Side-chain recognition between a helical minibinder and a Jannaschia DUF6455 protein

The starting design was a 65-residue minibinder that laid two helices against a largely helical face of its target, a DUF6455 domain-containing protein from Jannaschia.

Target sequence: MSRPHPMGDTRTHLMLFRTMAAQTGADTLRAFEEGTLDADGWVDAVERCRDCRWVEGCQRFLARPAEGRKAVPQDCANADLLREIVLPG

Starting design: DEDSLRRYEDIMRVLKEMISKNEQKSKYNEGEDSEEIKKELKEFKLLLKRLKRLYKEKKKKLKNN

The predicted pose of the binder on its target:
């Protein structure tokens, strides 16, 4: 069933992005301090997450227990950004 | 445009709420949770500060049309 895709709640998707970064080992604070991720980039990341059509999959991915860092999921709207932050710099 | 400003306003509102909650947690938590809370606070405070500046600049440009 196809419906218009409403933008997700800002608080929810900020938390999802934070949690995804934490579980995949993407150190967003370090990226912010180094200039790899700036304030506009942060806003863009949250907005991409708010527009994401994979929210339920994201939540299930984050709920899975894991002993180590998880690989960045391909379906995440911020997958490319997170992989760039995770790569050794 | 004004929709862009609302995105900034919403994120700043959420950041202020999260900073407030984490500052209260920091007062009463120690150990590994304290380190994660401090790192999160640093990031959110830096982000909020720069977003406030960008927001004011974007708002000025809209008024000077």
């Amino acid at each position: 069933m196809s419906r218009p895709h409403p933008m997700g709640d800002t608080r929810t998707h900020l938390m999802l992005f934070r949690t995804m970064a934490a579980q995949t080992g993407a150190d967003t604070l370090r990226a912010f301090e180094e200039g790899t991720l700036d304030a506009d980039g942060w806003v863009d990341a949250v907005e991409r997450c708010r527009d994401c059509r994979w929210v339920e999959g994201c939540q299930r991915f984050l709920a899975r227990p894991a002993e180590g860092r998880k690989a960045v999921p391909q379906d995440c709207a911020n997958a490319d950004l997170l992989r760039e932050i995770v790569l050794p710099g | 445009d004004e929709d862009s400003l609302r995105r900034y306003e919403d994120i700043m509102r959420v950041l202020k709420e999260m900073i407030s909650k984490n500052e209260q947690k920091s007062k009463y938590n120690e150990g590994e949770d304290s380190e994660e809370i401090k790192k999160e606070l640093k990031e959110f405070k830096l982000l909020l500060k720069r977003l406030k500046r960008l927001y004011k600049e974007k708002k000025k440009k809209l008024k000077n049309n």

The binder's first helix ran past target residues Thr10, Arg11, Leu14, Met15, Val43 and Val46. Its second covered Leu29, Phe32, Ala39 and Trp42, with salt bridges to the target's Arg18, Asp27 and Glu33 alongside. All structures and changes in binding described here were computed, and none was measured. Each mutant was made from and compared with the best design so far, called the reference. Substitutions always refer to the binder.

1. The first mutant combined K21Q, K39R, E43R and L47I. Lys21 had lain near the target's like-charged Arg11, Lys39 had paired with Asp27, Glu43 had hydrogen-bonded to Thr28 and Trp42, and Leu47 had touched Phe32, Ala39 and Trp42. The mutant underperformed in silico. Arg39 found no lasting partner, Arg43 kept only target Leu29, and Ile47 only Trp42. These losses probably outweighed any relief of repulsion at position 21.

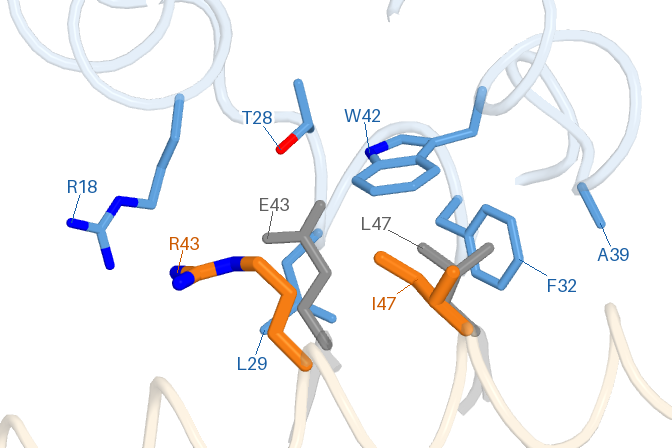
E43R and L47I near target Thr28, Leu29, Phe32 and Trp42, with old side chains in gray, new ones in orange and target residues in blue. These views use one predicted model apiece and draw its polar contacts as dashes; the text goes by what most predictions agree on, which may be fewer bonds.

2. D10L replaced an aspartate resting on target Thr10, and F44Y a phenylalanine lying against Leu14 and Arg18. The predicted effect was negative. Leu10 only grazed the threonine, while Tyr44 hydrogen-bonded to Arg18 but left Leu14, as did the binder's Met18. A polar bond may have been poor compensation for that nonpolar packing.

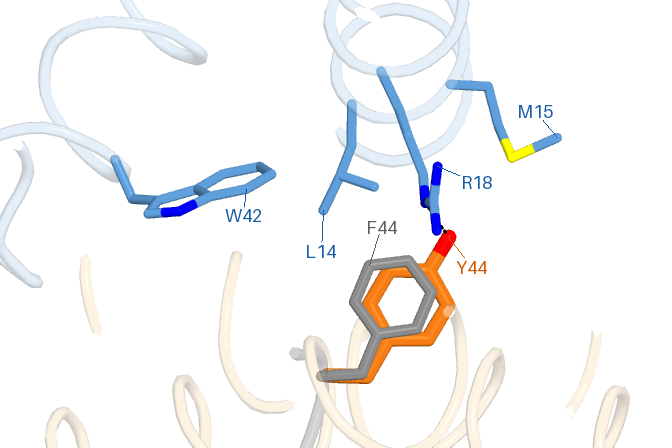
F44Y beside target Leu14, Met15, Arg18 and Trp42.

3. M18E and R50F altered a methionine touching target Leu14 and Met15 and an arginine lying on Phe32. Predicted binding was essentially unchanged, and the reference stood. Glu18 gave up Leu14 but formed a salt bridge with target Arg11, plausibly an even trade, while Phe50 maintained the contact with Phe32.

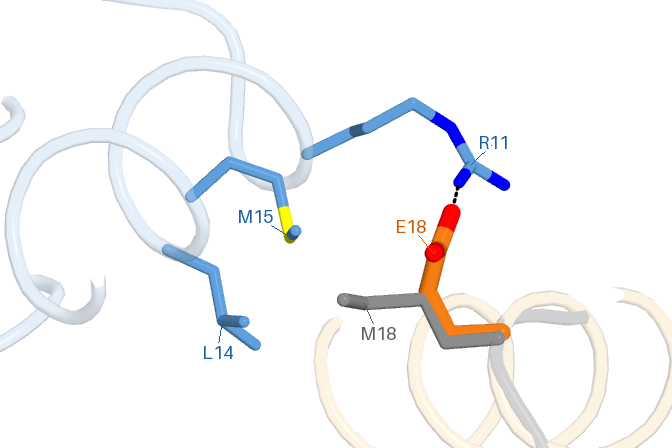
M18E beside target Arg11, Leu14 and Met15.

4. E17M, E43K, F44W and L51A were introduced together. The original residues had supplied, respectively, a salt bridge to target Arg11, hydrogen bonds to Thr28 and Trp42, packing against Leu14 and Arg18, and contact with Ala39. The set was expected to reduce affinity sharply. No reliable binding arrangement emerged, so the damage could not be traced to any one substitution.

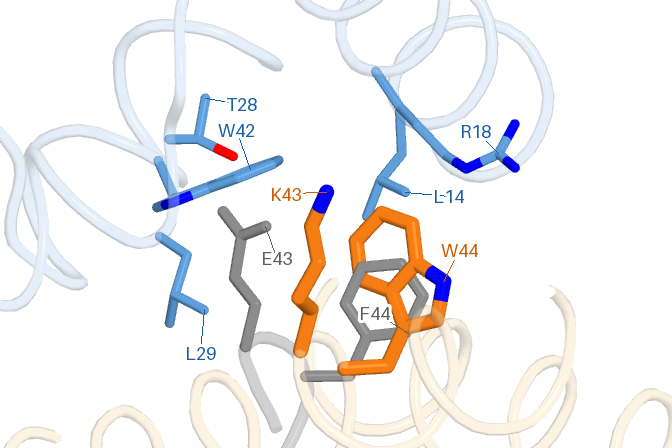
E43K and F44W with target Leu14, Arg18, Thr28, Leu29 and Trp42.

5. R7I changed an arginine lying against target Glu47, and E40Q neutralized the salt-bridge partner of Arg18. The mutant performed on a par with the reference in silico and was not retained. Ile7 still touched Glu47 and Gln40 hydrogen-bonded to Arg18, suggesting that neither binder position depended on its charge.

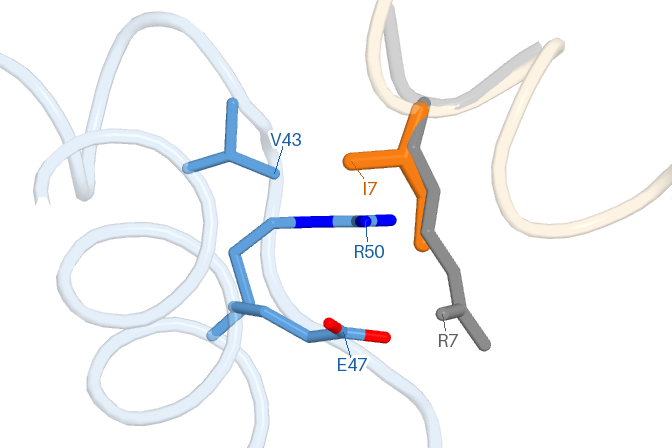
R7I near target Val43, Glu47 and Arg50.

6. This mutant carried Y8K, V14F, E17P and E43R. Tyr8 had hydrogen-bonded to target Asp40, Val14 and Glu17 had both engaged Arg11, and Glu43 had bonded to Thr28 and Trp42. The predicted effect was strongly negative, and the complex could not be modelled with confidence. Proline, which lacks a backbone amide hydrogen, may have disrupted the first helix, although it was only one of several suspects.

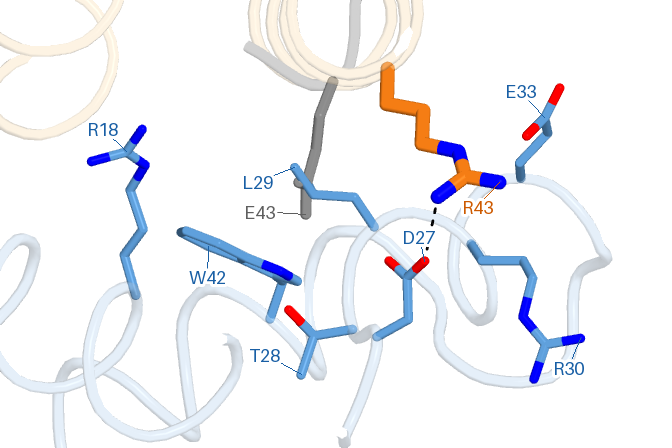
E43R amid target Arg18, Asp27, Thr28, Leu29, Glu33 and Trp42.

7. L15E replaced a leucine that just brushed target Leu14, and E40Y again removed the carboxylate facing Arg18. Expected affinity scarcely moved, leaving the reference in place. Glu15 remained marginal, Tyr40 made no persistent contact, and the binder's Met18 slipped off Leu14. The salt bridge to Arg18 thus appeared dispensable.

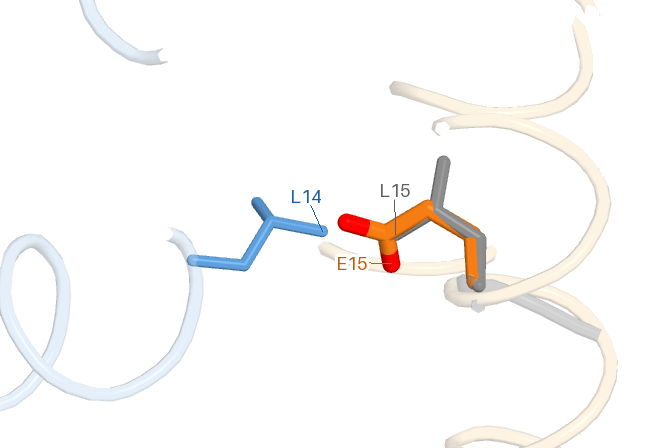
L15E beside target Leu14.

8. Y8F, K21Y, F44Y and R50Y altered the side chains facing target Asp40, Arg11, Leu14 and Phe32, respectively. The combination underperformed in silico. Phe8 stayed on Val43 but lacked the hydroxyl that had bonded to Asp40. Tyr21 had no stable partner, Tyr50 kept Phe32, and Tyr44 again traded Leu14 for a hydrogen bond to Arg18. That recurring trade was a plausible contributor.

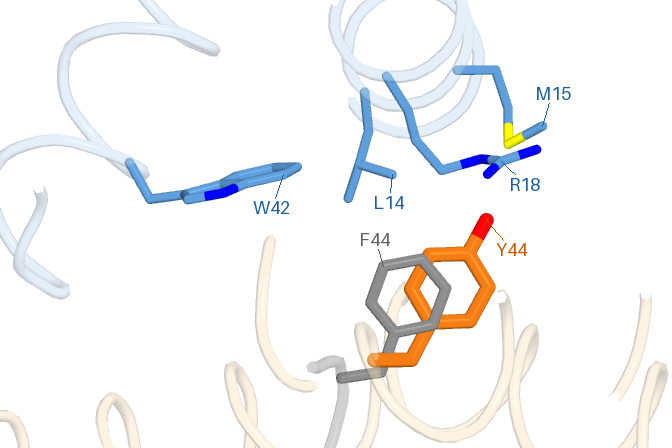
F44Y with target Leu14, Met15, Arg18 and Trp42.

9. D10Y enlarged the residue on target Thr10, and E17R reversed the charge paired with Arg11. A large reduction in affinity was predicted, and no dependable pose was found. Placing one arginine opposite another could have turned attraction into repulsion, though the bulk of the tyrosine might also have mattered.

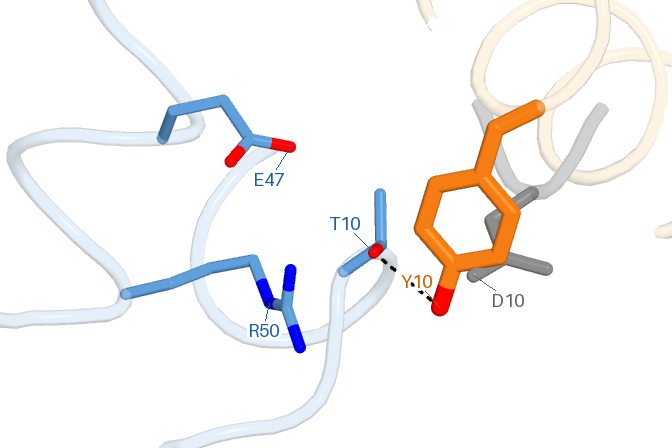
D10Y near target Thr10, Glu47 and Arg50.

10. S4T, R7K, M18E and K58E came next. Ser4 had made no regular contact, Arg7 had touched target Glu47, Met18 had lain on Leu14 and Met15, and Lys58 had skimmed Asp40. This mutant outperformed the reference in silico and replaced it. Lys7 reached Val43 as well as Glu47, and Glu18 bridged to Arg11, while Thr4 and Glu58 stayed clear of the target. The new contacts may have helped, but M18E had brought no net gain in mutant 3, and no substitution could be credited alone.

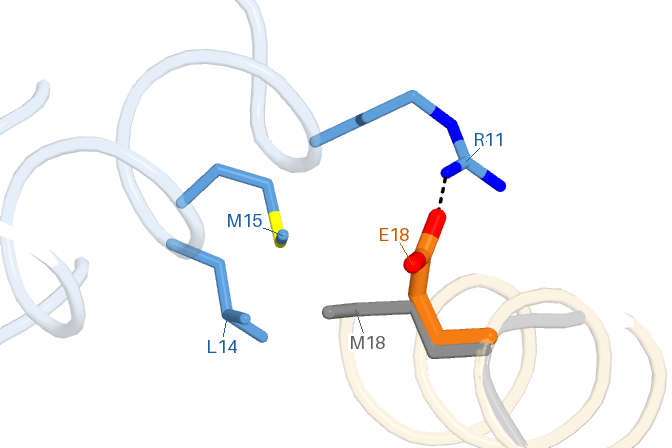
M18E with target Arg11, Leu14 and Met15.

11. L15Y enlarged the residue at the fringe of target Leu14, while K42G removed a side chain that touched Leu29 and paired with Glu33. The predicted effect was heavily negative. Tyr15 settled against Leu14, but Gly42 had no lasting contact, the binder's Lys39 lost Asp27 and Leu29, and its Glu43 lost the bond to Thr28. Glycine may have loosened the helix, or tyrosine may have shifted the fit.

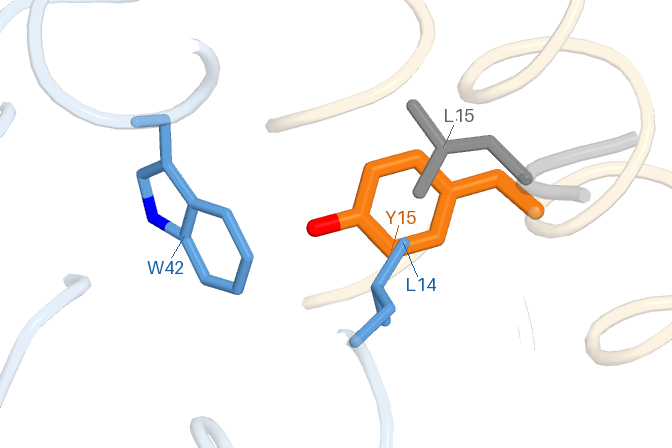
L15Y beside target Leu14 and Trp42.

12. K7I replaced the lysine on target Val43 and Glu47, and E17D shortened the glutamate paired with Arg11. No appreciable change in affinity was predicted, and neither was kept. Ile7 touched only Glu47, Asp17 hardly reached Arg11, and the binder's Tyr8 lost its bond to Asp40. The neighboring Glu18 may have made the salt bridge from position 17 less necessary.

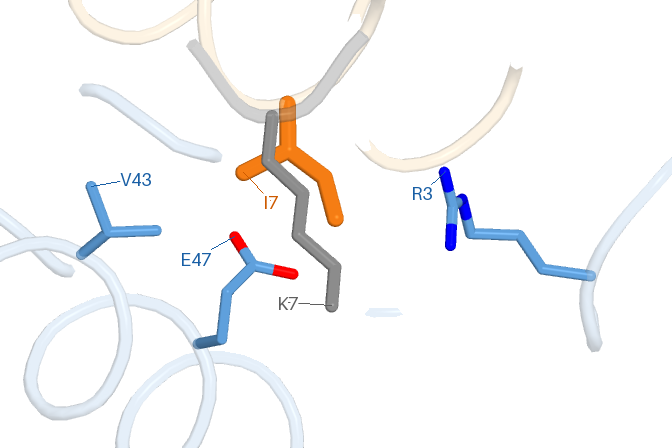
K7I near target Arg3, Val43 and Glu47.

13. D1S and S26I changed the binder's N-terminus and a site in its first helix, neither in regular contact with the target. The pair was expected to enhance affinity, and the mutant became the reference. The new residues also stayed off the target, so the contacts did not explain the gain.

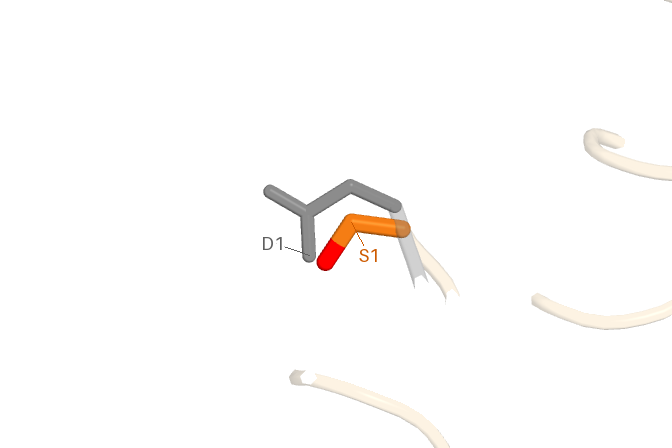
D1S, with no target residue near enough to be drawn.

14. K39R and K42L altered the lysines that flanked target Leu29 and paired with Asp27 and Glu33, respectively. The predicted effect was neutral, so the reference was unchanged. Arg39 preserved the bridge to Asp27, and Leu42 kept the packing on Leu29. Set against the glycine mutant, this suggested that position 42 could spare its charge more readily than its side chain.

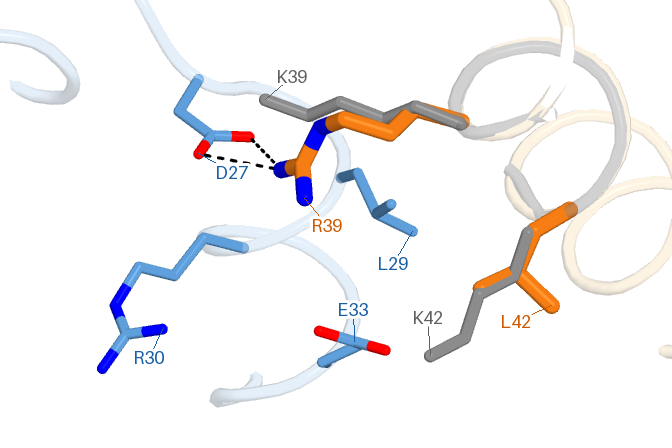
K39R and K42L beside target Asp27, Leu29, Arg30 and Glu33.

15. L15Y, at the edge of target Leu14, was now paired with F44L, which removed a ring touching Leu14, Arg18 and Trp42. The mutant underperformed by a wide margin in silico. Tyr15 reached Leu14 and Trp42, but Leu44 merely grazed Arg18, and the binder's Glu43 lost its bond to Trp42. The tyrosine apparently could not substitute for the phenylalanine and may itself have crowded the site.

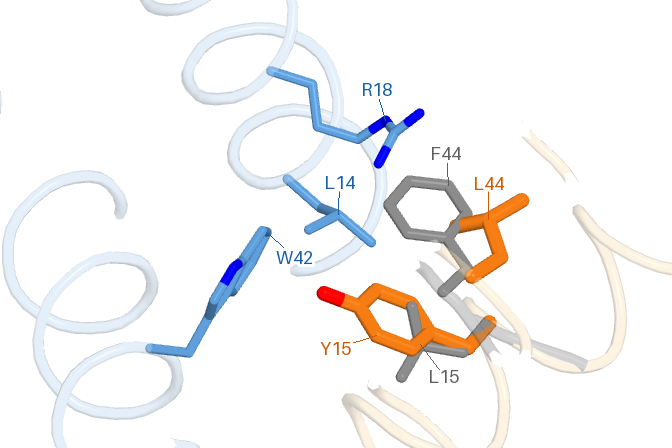
F44L and L15Y with target Leu14, Arg18 and Trp42.

16. L15M lengthened the same marginal leucine, and R50L replaced the arginine on target Phe32. These substitutions were expected to reduce affinity. Met15 touched Leu14 and Trp42, while Leu50 exchanged Phe32 for Ala39. Uncovering Phe32 may have been costly, although every mutant that extended position 15 into the interface had also fared poorly.

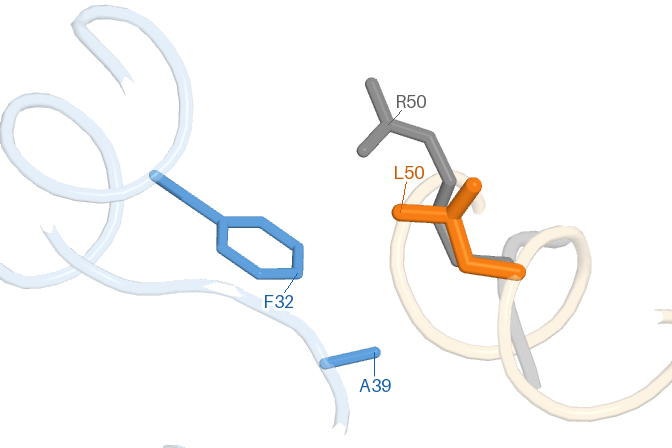
R50L beside target Phe32 and Ala39.

17. K7Y and E43W put aromatic rings in place of the lysine on target Val43 and Glu47 and the glutamate bonded to Thr28 and Trp42. The predicted effect was markedly negative. Tyr7 hydrogen-bonded to the target's backbone, and Trp43 spread over Thr28, Leu29, Phe32 and Trp42. Elsewhere, however, the binder's Ile11 lost Val46, Phe44 lost Trp42 and Leu47 lost Ala39, suggesting that the bulky rings displaced existing packing.

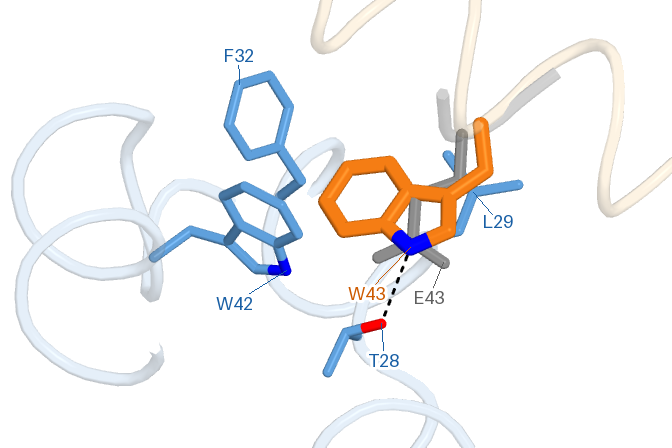
E43W against target Thr28, Leu29, Phe32 and Trp42.

18. V14I enlarged a valine set among target Thr10, Arg11 and Leu14, and E43K reversed the charge next to Thr28 and Trp42. The mutant underperformed in silico. Ile14 lost Leu14, Lys43 retained only Leu29, and the binder's Phe44 parted from Trp42. As with arginine, a long cationic side chain at position 43 seemed to fit this largely nonpolar patch poorly.

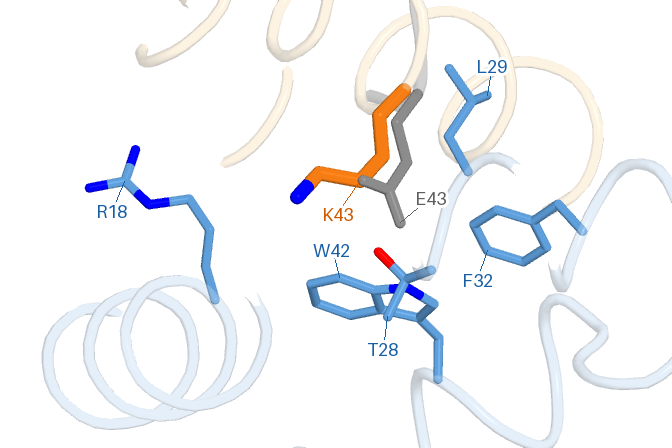
E43K near target Arg18, Thr28, Leu29, Phe32 and Trp42.

19. E43I replaced the glutamate hydrogen-bonded to target Thr28 and Trp42, and K60I changed a lysine away from the interface. The predicted effect was positive, and both were retained. Ile43 packed against Thr28, Leu29 and Phe32, and the binder's Arg50 gained Ala39, although Phe44 left Arg18 and Leu47 left Phe32. A compact hydrocarbon probably suited the patch by avoiding both the cost of burying a charge and the bulk of tryptophan. Ile60 stayed off the target, but an indirect contribution could not be excluded.

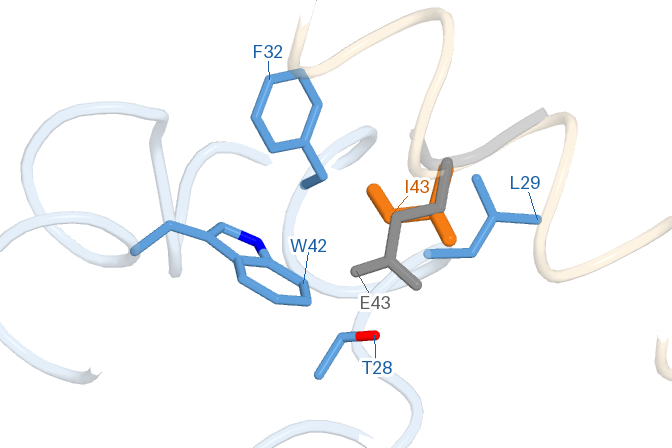
E43I against target Thr28, Leu29, Phe32 and Trp42.

Mutant 19 was the best design overall, carrying D1S, S4T, R7K, M18E, S26I, E43I, K58E and K60I. It far outperformed the starting design in silico, and its interface was modelled with confidence.

Final design: SEDTLRKYEDIMRVLKEEISKNEQKIKYNEGEDSEEIKKELKIFKLLLKRLKRLYKEEKIKLKNN

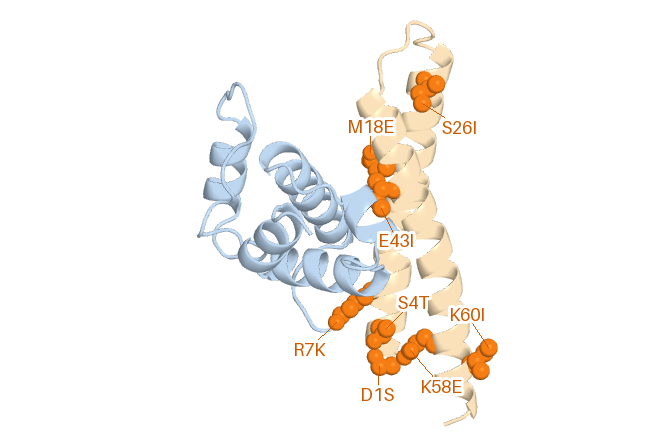
The final complex, with the target in pale blue, the binder in pale orange and side chains that differ from the start as orange spheres.

For this target, the predictions favored closely fitted nonpolar side chains at the center of the interface, with the caveat that substitutions were never tested singly. On the binder's second helix, that meant isoleucine at 43 against target Thr28, Leu29 and Phe32, phenylalanine at 44 against Leu14 and Trp42, and leucines at 46, 47 and 51 across Phe32, Trp42 and Ala39. On the first helix, Tyr8 and Ile11 covered target Val43, and the small Val14 fitted beside Leu14. Around this core, the predictions favored acidic residues at binder positions 17 and 18 facing target Arg11, and a basic one at 39 facing Asp27. Binder positions 7, 40 and 42 tolerated loss of charge.

The changes to avoid, judging by the mutants predicted to bind more weakly, were lysine, arginine or tryptophan at binder position 43, replacement of Phe44, larger residues at 10, 14 or 15, arginine at 17, and proline or glycine within the contacting helices. Added contacts were no advantage when the established packing was lost around them.